Engineer: The target is the Brachyspira O-linked GlcNAc transferase, possibly just one domain: MISEENKYFYSALSNIQNKKYDEAIGDLLKVIEIDNDNLDAYHNLARVYYEIKDYDKAIETYNKSIEIYPHDSDTYYYRAEVYMAKKDYDKAIEDLEKAIVKNKAYSDAYYLMSVAYRKKRNIKKLLNI

The starting nanobody, numbered sequentially like the target: QVQLVESGGGLVQAGDSLRLSCAASGRSSNAVAMGWFRQALGKEREFVAVIELSTGSTYYTDSVKGRFTISRDNAKNTVYLQMNSLKPEDTAVYYCARIELERLSSGIYYLRNFYWGQGTQVTVSS

Predicted starting complex, target first:
């Protein structure tokens, strides 16, 4: 669809570049209002929520993207990055496993999963000491 | 590295026309769109117009629809903004933009780079 929502999408990209995150959120929500299946808008919106450290809204937004298109390995990877930032390493690993099932060659997902396991191990060491 | 060179700004009277040009140089294989944004004194930079380089599709902010026309010459890596029926409220620095998106394996687009030109002043006197 080439209609009204694309002007808001390009406006959002400008606002993201200029770190005007509230304005970018408003623009991306407008895209979603016009086209509620717009995956580009959901993913960029989730990335903005991540940048402002609203991790709960970032997760909620990625959840909507997964409802629309559950087969995208990248969406699980990026939701895992949010779980890593929240220190929810079990949930991050769960999402990274899903990303790897959907793309066996996803090297960034294997790397991030190794980081998550190391973080879990370090927490366990601190608690056992 | 992409460089954008704008030209065509100036001082004009209300009702006049101007044509802005923006030439892109440097390496670019991921560009999706080029366009124009403007910043009036004391205001935030705002979207004016964009053209998608592959399809030729155009999008405009409401205040310029019917008066401004964006066009492209892909062979010259250049975009143009024809500004007709200029009004004093069109007074601003106009910035060329080149938008590069990273395409994920799923086809989803993320912003990779957003390049700005140096800006060209357009002043419309009453």
């Amino acid at each position: 669809m080439i209609s009204e929502e694309n002007k808001y999408f390009y406006s959002a990209l400008s606002n993201i570049q200029n770190k005007k995150y509230d304005e970018a959120i408003g623009d991306l929500l407008k895209v979603i209002e016009i086209d509620n299946d717009n995956l580009d808008a959901y993913h960029n919106l989730a990335r903005v929520y991540y940048e402002i450290k609203d991790y709960d809204k970032a997760i909620e937004t990625y959840n909507k993207s997964i409802e629309i298109y559950p087969h995208d390995s990248d969406t699980y990877y990026y939701r895992a990055e949010v779980y890593m930032a929240k220190k929810d390493y079990d949930k991050a690993i769960e999402d990274l496993e899903k990303a790897i099932v959907k793309n066996k060659a996803y090297s960034d997902a294997y790397y991030l999963m190794s980081v998550a396991y190391r973080k879990k191990r370090n927490i366990k060491k601190l608690l056992n000491i | 590295q992409v460089q954008l060179v704008e030209s065509g700004g100036g001082l004009v009277q209300a009702g006049d026309s101007l044509r802005l040009s923006c030439a892109a140089s440097g390496r670019s294989s991921n560009a999706v769109a080029m366009g124009w944004f403007r910043q009036a004194l004391g205001k935030e930079r705002e979207f004016v117009a964009v053209i998608e380089l592959s399809t030729g599709s155009t999008y405009y902010t409401d205040s310029v629809k019917g008066r401004f026309t964006i066009s492209r010459d892909n062979a010259k890596n250049t975009v143009y903004l024809q500004m007709n029926s200029l009004k004093p409220e069109d007074t601003a620095v106009y910035y060329c933009a080149r938008i590069e998106l990273e395409r994920l394996s799923s086809g989803i687009y993320y912003l990779r780079n957003f390049y700005w030109g140096q800006g060209t002043q357009v002043t419309v006197s009453s």

Analyst: All structures and binding effects here are computed predictions, not experimental findings.

Engineer: The first step is A33W+L111N. The binder's A33, in CDR1, rests against target Y10, and its L111, in CDR3, against target L13 and I16. What happens?

Analyst: The pair scores below the start, with no reliable pose. Tryptophan may crowd Y10, or asparagine may be too polar for the hydrophobic L13 and I16. The starting sequence remains the working design.

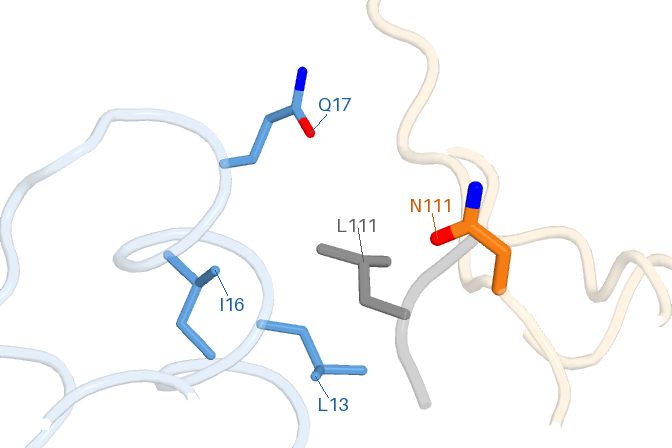
L111N overlaid on the earlier pose near L13, I16 and Q17, with the old side chain gray, the new orange and target residues blue. Dashes in these pictures mark polar contacts in a single prediction; the description keeps to bonds found in a majority of the models.

Engineer: What about Y110I? This CDR3 tyrosine hydrogen-bonds to target H43 and lies against H43, R47 and Y78.

Analyst: The modelled interface improves, so I110 joins the working design. It touches target H43, N44 and Y78 without the hydrogen bond, suggesting that compact hydrophobic packing matters more here.

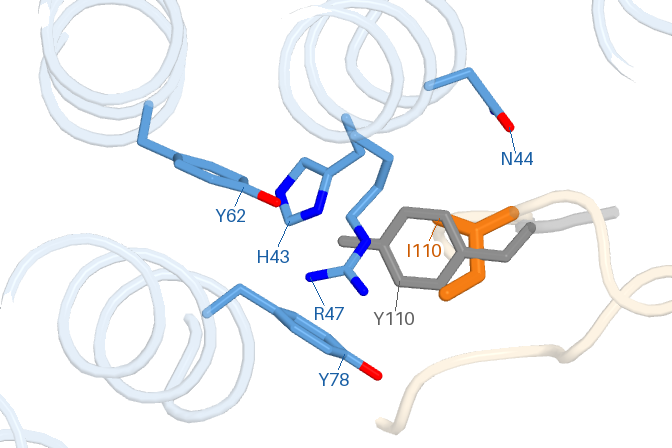
Y110I beside target H43, N44, R47 and Y78.

Engineer: And F114Q? This CDR3 ring covers target L13, S14 and Q17, while its backbone hydrogen-bonds to Q17.

Analyst: That is predicted to destabilize the complex greatly, leaving no dependable pose. Flexible, polar glutamine probably cannot replace a broad nonpolar face against the helix.

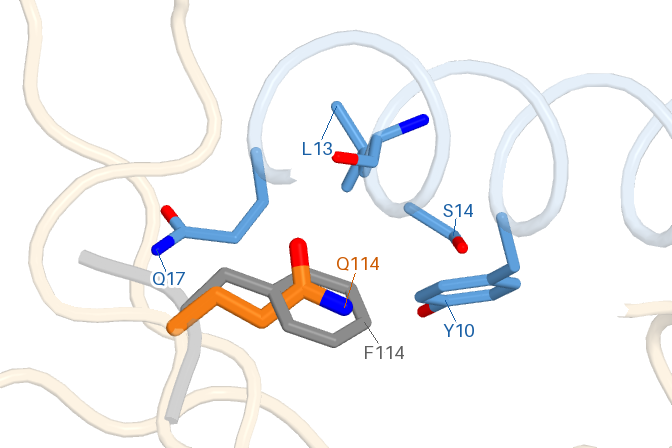
F114Q overlaid on the earlier pose near target L13, S14 and Q17.

Engineer: How does F114D fare against those same target residues?

Analyst: It scores far below the working design, and its placement is uncertain. Aspartate likely gives up the ring's packing and brings a charge beside target L13. F114 stays.

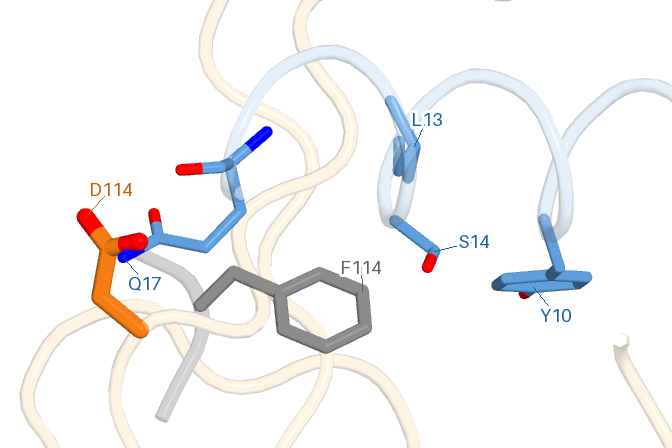
F114D overlaid on the earlier pose near target L13, S14 and Q17.

Engineer: Next is L101H in CDR3, where leucine only grazes target F9 and L13.

Analyst: The modelled interface deteriorates sharply, and no convincing pose emerges. Such light contact doesn't explain the loss, though the leucine may help shape the binder's own loop.

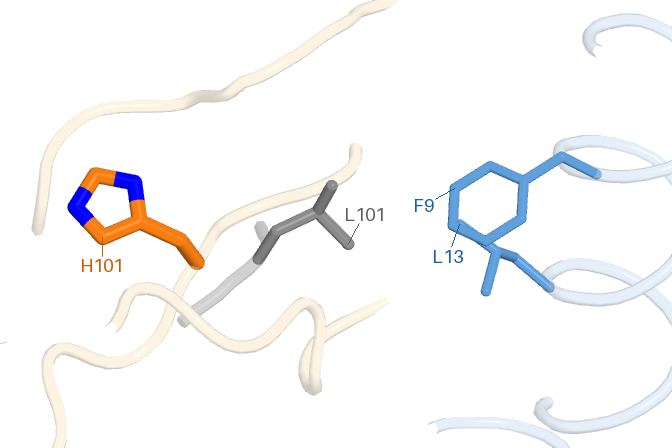
L101H overlaid on the earlier pose near target F9 and L13.

Engineer: What does L111A do? In the working design, this leucine meets target L13 and I16, and its backbone hydrogen-bonds to target N44.

Analyst: It scores far lower, without a trustworthy pose. Alanine is nonpolar but presumably too short to fill the space leucine occupies.

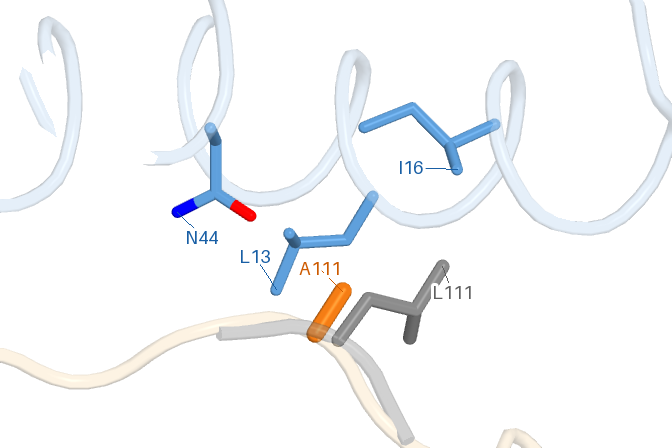
L111A near target L13, I16 and N44.

Engineer: Then S105R+L111S? CDR3's S105 hydrogen-bonds to target D74 through both backbone and side chain, and L111 has the contacts just described.

Analyst: A large destabilization is predicted, with the pose unresolved. Arginine could disrupt the close fit to D74 despite its complementary charge, but removing L111 may be enough by itself.

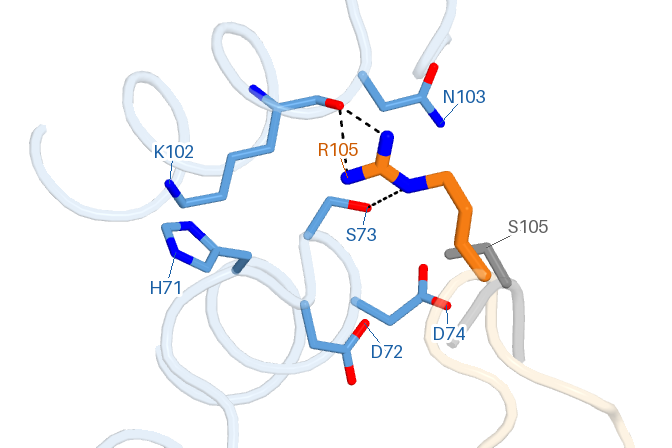
S105R near target D72, S73 and D74.

Engineer: Consider Y109L. This CDR3 tyrosine leans on target D40, and its backbone hydrogen-bonds to target D40 and N44.

Analyst: The change is predicted to stabilize the complex and is carried forward. Leucine keeps the packing and the backbone bonds, so the ring appears dispensable. The contacts don't reveal why leucine does better.

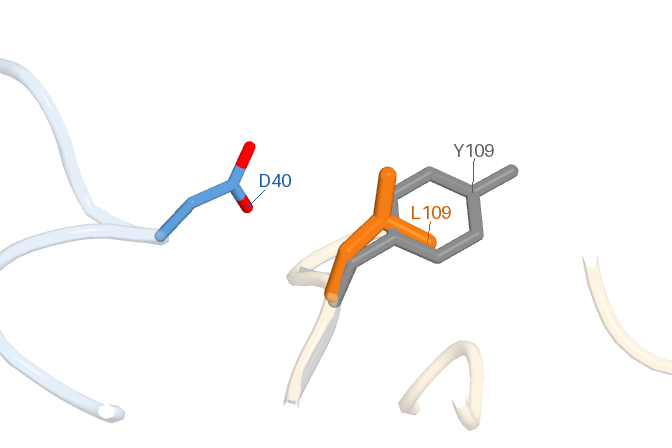
Y109L beside target D40.

Engineer: How about L104G+F114T? CDR3's L104 lies against target D74 and Y78, and F114 against target L13, S14 and Q17.

Analyst: The modelled interface deteriorates badly, with no settled pose. Both changes remove hydrophobic bulk, and glycine may loosen the loop. The loss fits the other F114 replacements, but can't be assigned to either change.

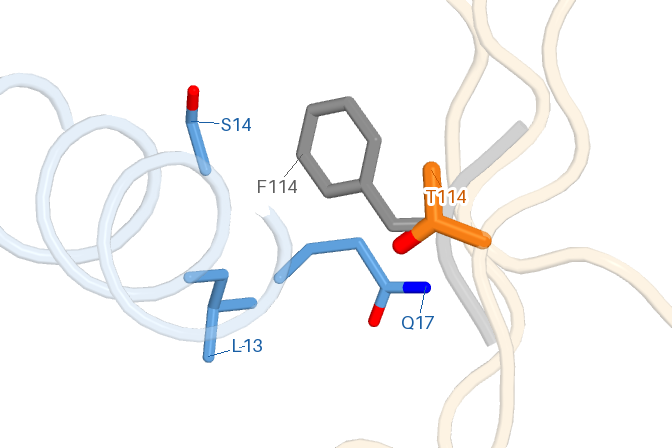
F114T near target L13, S14 and Q17.

Engineer: Now E102L+N113D, both in CDR3. Neither original residue has a consistent contact with the target.

Analyst: Together they score above the working design, and both are kept. L102 just brushes target Y78, while D113 still has no lasting contact. That explains little. Loop shape or charge distribution may be involved, and neither change can be credited alone.

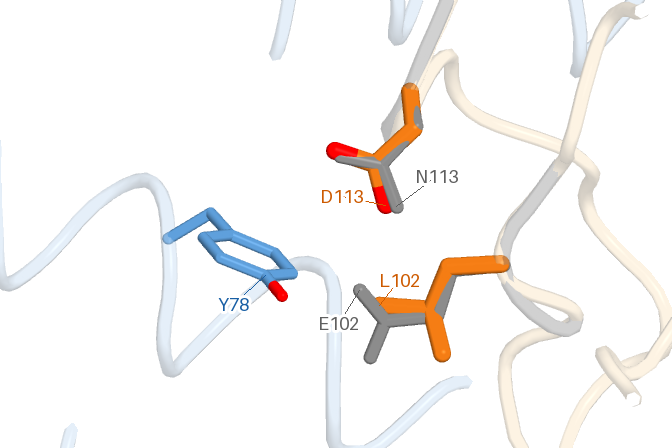
E102L+N113D, with target Y78.

Engineer: What of L111I, at the position touching target L13, I16 and N44?

Analyst: It scores far below the working design. Yet isoleucine keeps those contacts, and binder Y59 gains a hydrogen bond to target N6. The contacts don't account for the drop; perhaps branching next to the backbone fits poorly here.

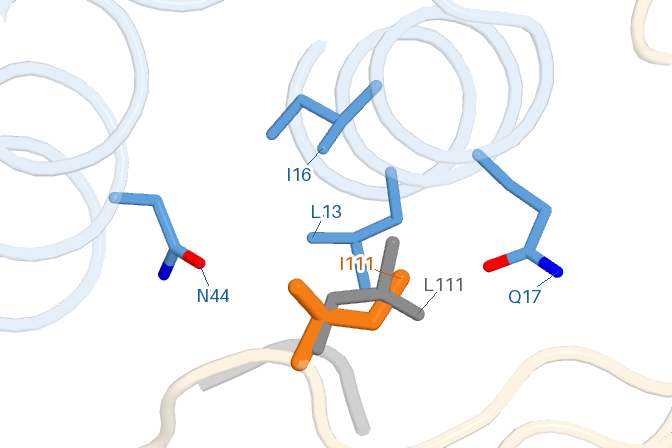
L111I beside target L13, I16, Q17 and N44.

Engineer: And L104T+L111P? The first leucine contacts target D74 and Y78; the second contacts L13 and I16, with its backbone bonded to N44.

Analyst: This is predicted to destabilize the complex severely, and no pose is reliable. Proline lacks a backbone NH and could distort the loop, while threonine offers less nonpolar surface. Their effects can't be separated.

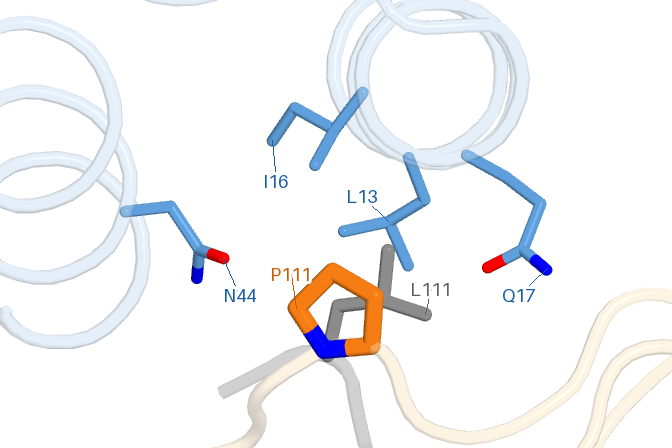
L111P near target L13, I16, Q17 and N44.

Engineer: What happens with I108T? This CDR3 isoleucine sits against target L39 and H43.

Analyst: It scores about level, and the working design keeps I108. Threonine holds both contacts, and binder L104 now also reaches target H43. A smaller, partly polar side chain with similar branching seems adequate.

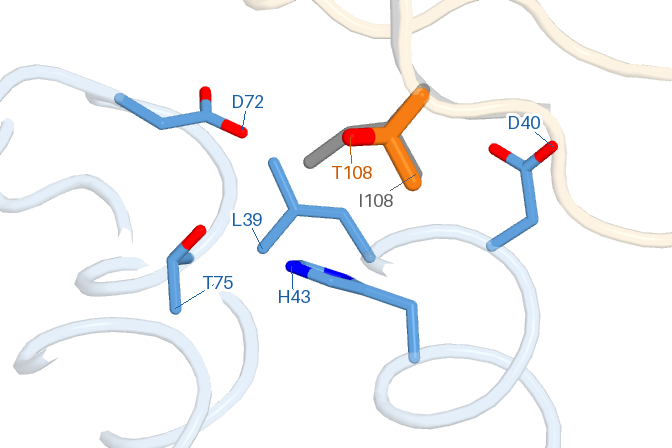
I108T near target L39, D40 and H43.

Engineer: How does L111F do against target L13, I16 and N44?

Analyst: The modelled interface deteriorates greatly. Phenylalanine retains those contacts and adds target Q17, and binder Y59 gains a hydrogen bond to target N6. However, binder I110 loses its packing with target N44, and binder W116 with target S14. The larger ring may push neighboring contacts apart.

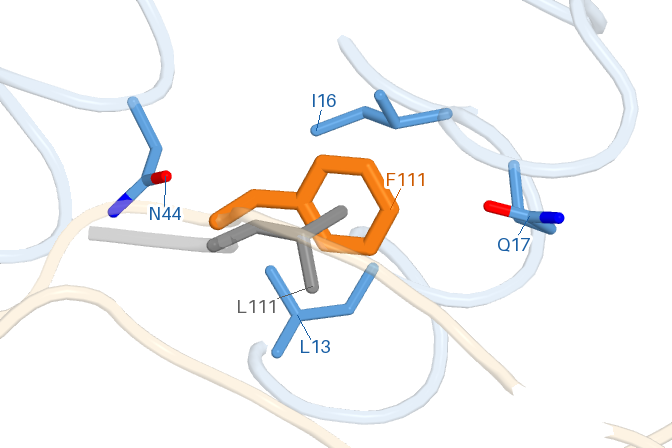
L111F beside target L13, I16, Q17 and N44.

Engineer: Next, V50I+L104V. CDR2's V50 touches target Y10, and L104 touches target D74 and Y78.

Analyst: The pair scores far lower, with no credible pose. Both residues stay hydrophobic, so shape is the likely problem: isoleucine may crowd Y10, or valine may fall short of Y78.

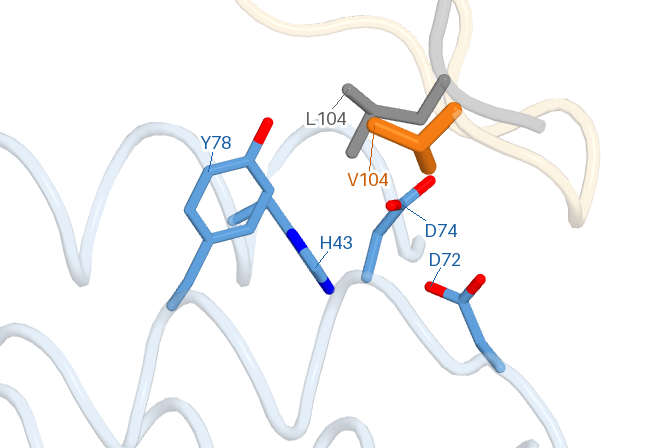
L104V near target H43, D74 and Y78.

Engineer: What about I108H+L109Y? I108 contacts target L39 and H43, while L109 rests on target D40 and bonds through its backbone to D40 and N44.

Analyst: Strong destabilization is predicted. H108 keeps L39 and hydrogen-bonds to D40, but leaves H43, which binder L104 now touches. Y109 keeps the backbone bonds but no longer packs against D40. Tyrosine already scored below leucine here, so histidine's share of the loss is unclear.

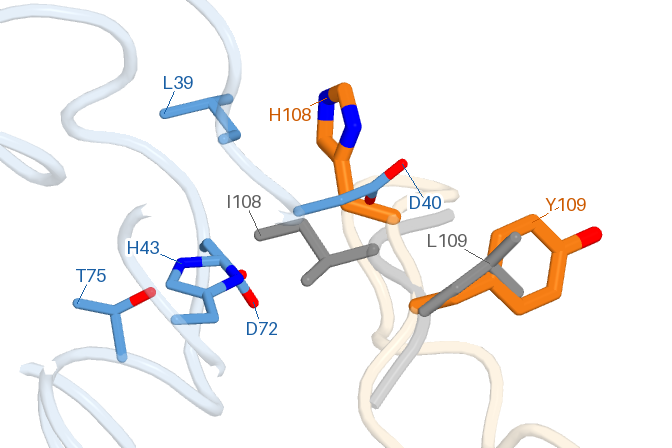
I108H+L109Y near target L39, D40 and H43.

Engineer: Which design comes out best overall?

Analyst: The one carrying E102L+Y109L+Y110I+N113D. It scores far above the start, with a confidently predicted interface: QVQLVESGGGLVQAGDSLRLSCAASGRSSNAVAMGWFRQALGKEREFVAVIELSTGSTYYTDSVKGRFTISRDNAKNTVYLQMNSLKPEDTAVYYCARIELLRLSSGILILRDFYWGQGTQVTVSS

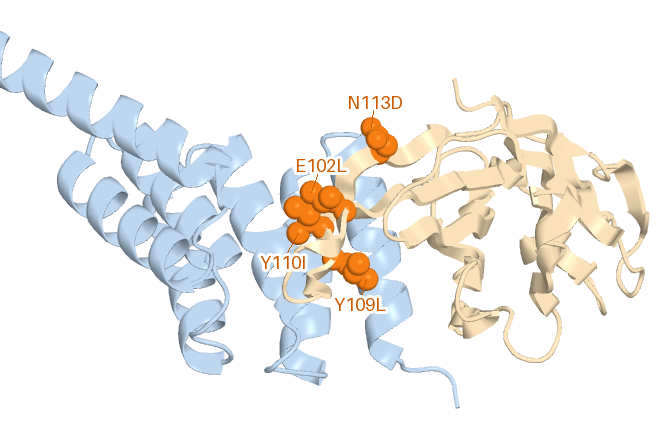
The final complex, with the target pale blue, the binder pale orange and changed side chains as orange spheres.

Engineer: So what does this target want from a binder?

Analyst: The predictions favor closely fitted hydrophobic side chains, especially leucine at binder 111 against target L13 and I16, and phenylalanine at 114 across target L13, S14 and Q17. They also favor keeping L101, choosing leucine at 109 and isoleucine at 110 over tyrosine, and taking L102 and D113 together. Position 108 accepts isoleucine or threonine. L104 looks worth retaining, though it was only replaced alongside other changes.

The modelled polar anchors are binder S105 and S106 to target D74 and D72, and the backbone at 109 and 111 to target D40 or N44. Binder A33, F47, V50, Y59 and I99 surround target Y10, with binder E52 hydrogen-bonding to it. Framework F37 and W116 meet target S14, and framework E44 and D62 form salt bridges with target K20 and K7. Most of these were never varied, so their importance is inferred from the structure.

The predictions argue against polar replacements at 114, histidine at 101, and shrinking, enlarging or rebranching the side chain at 111, even when the change adds contacts.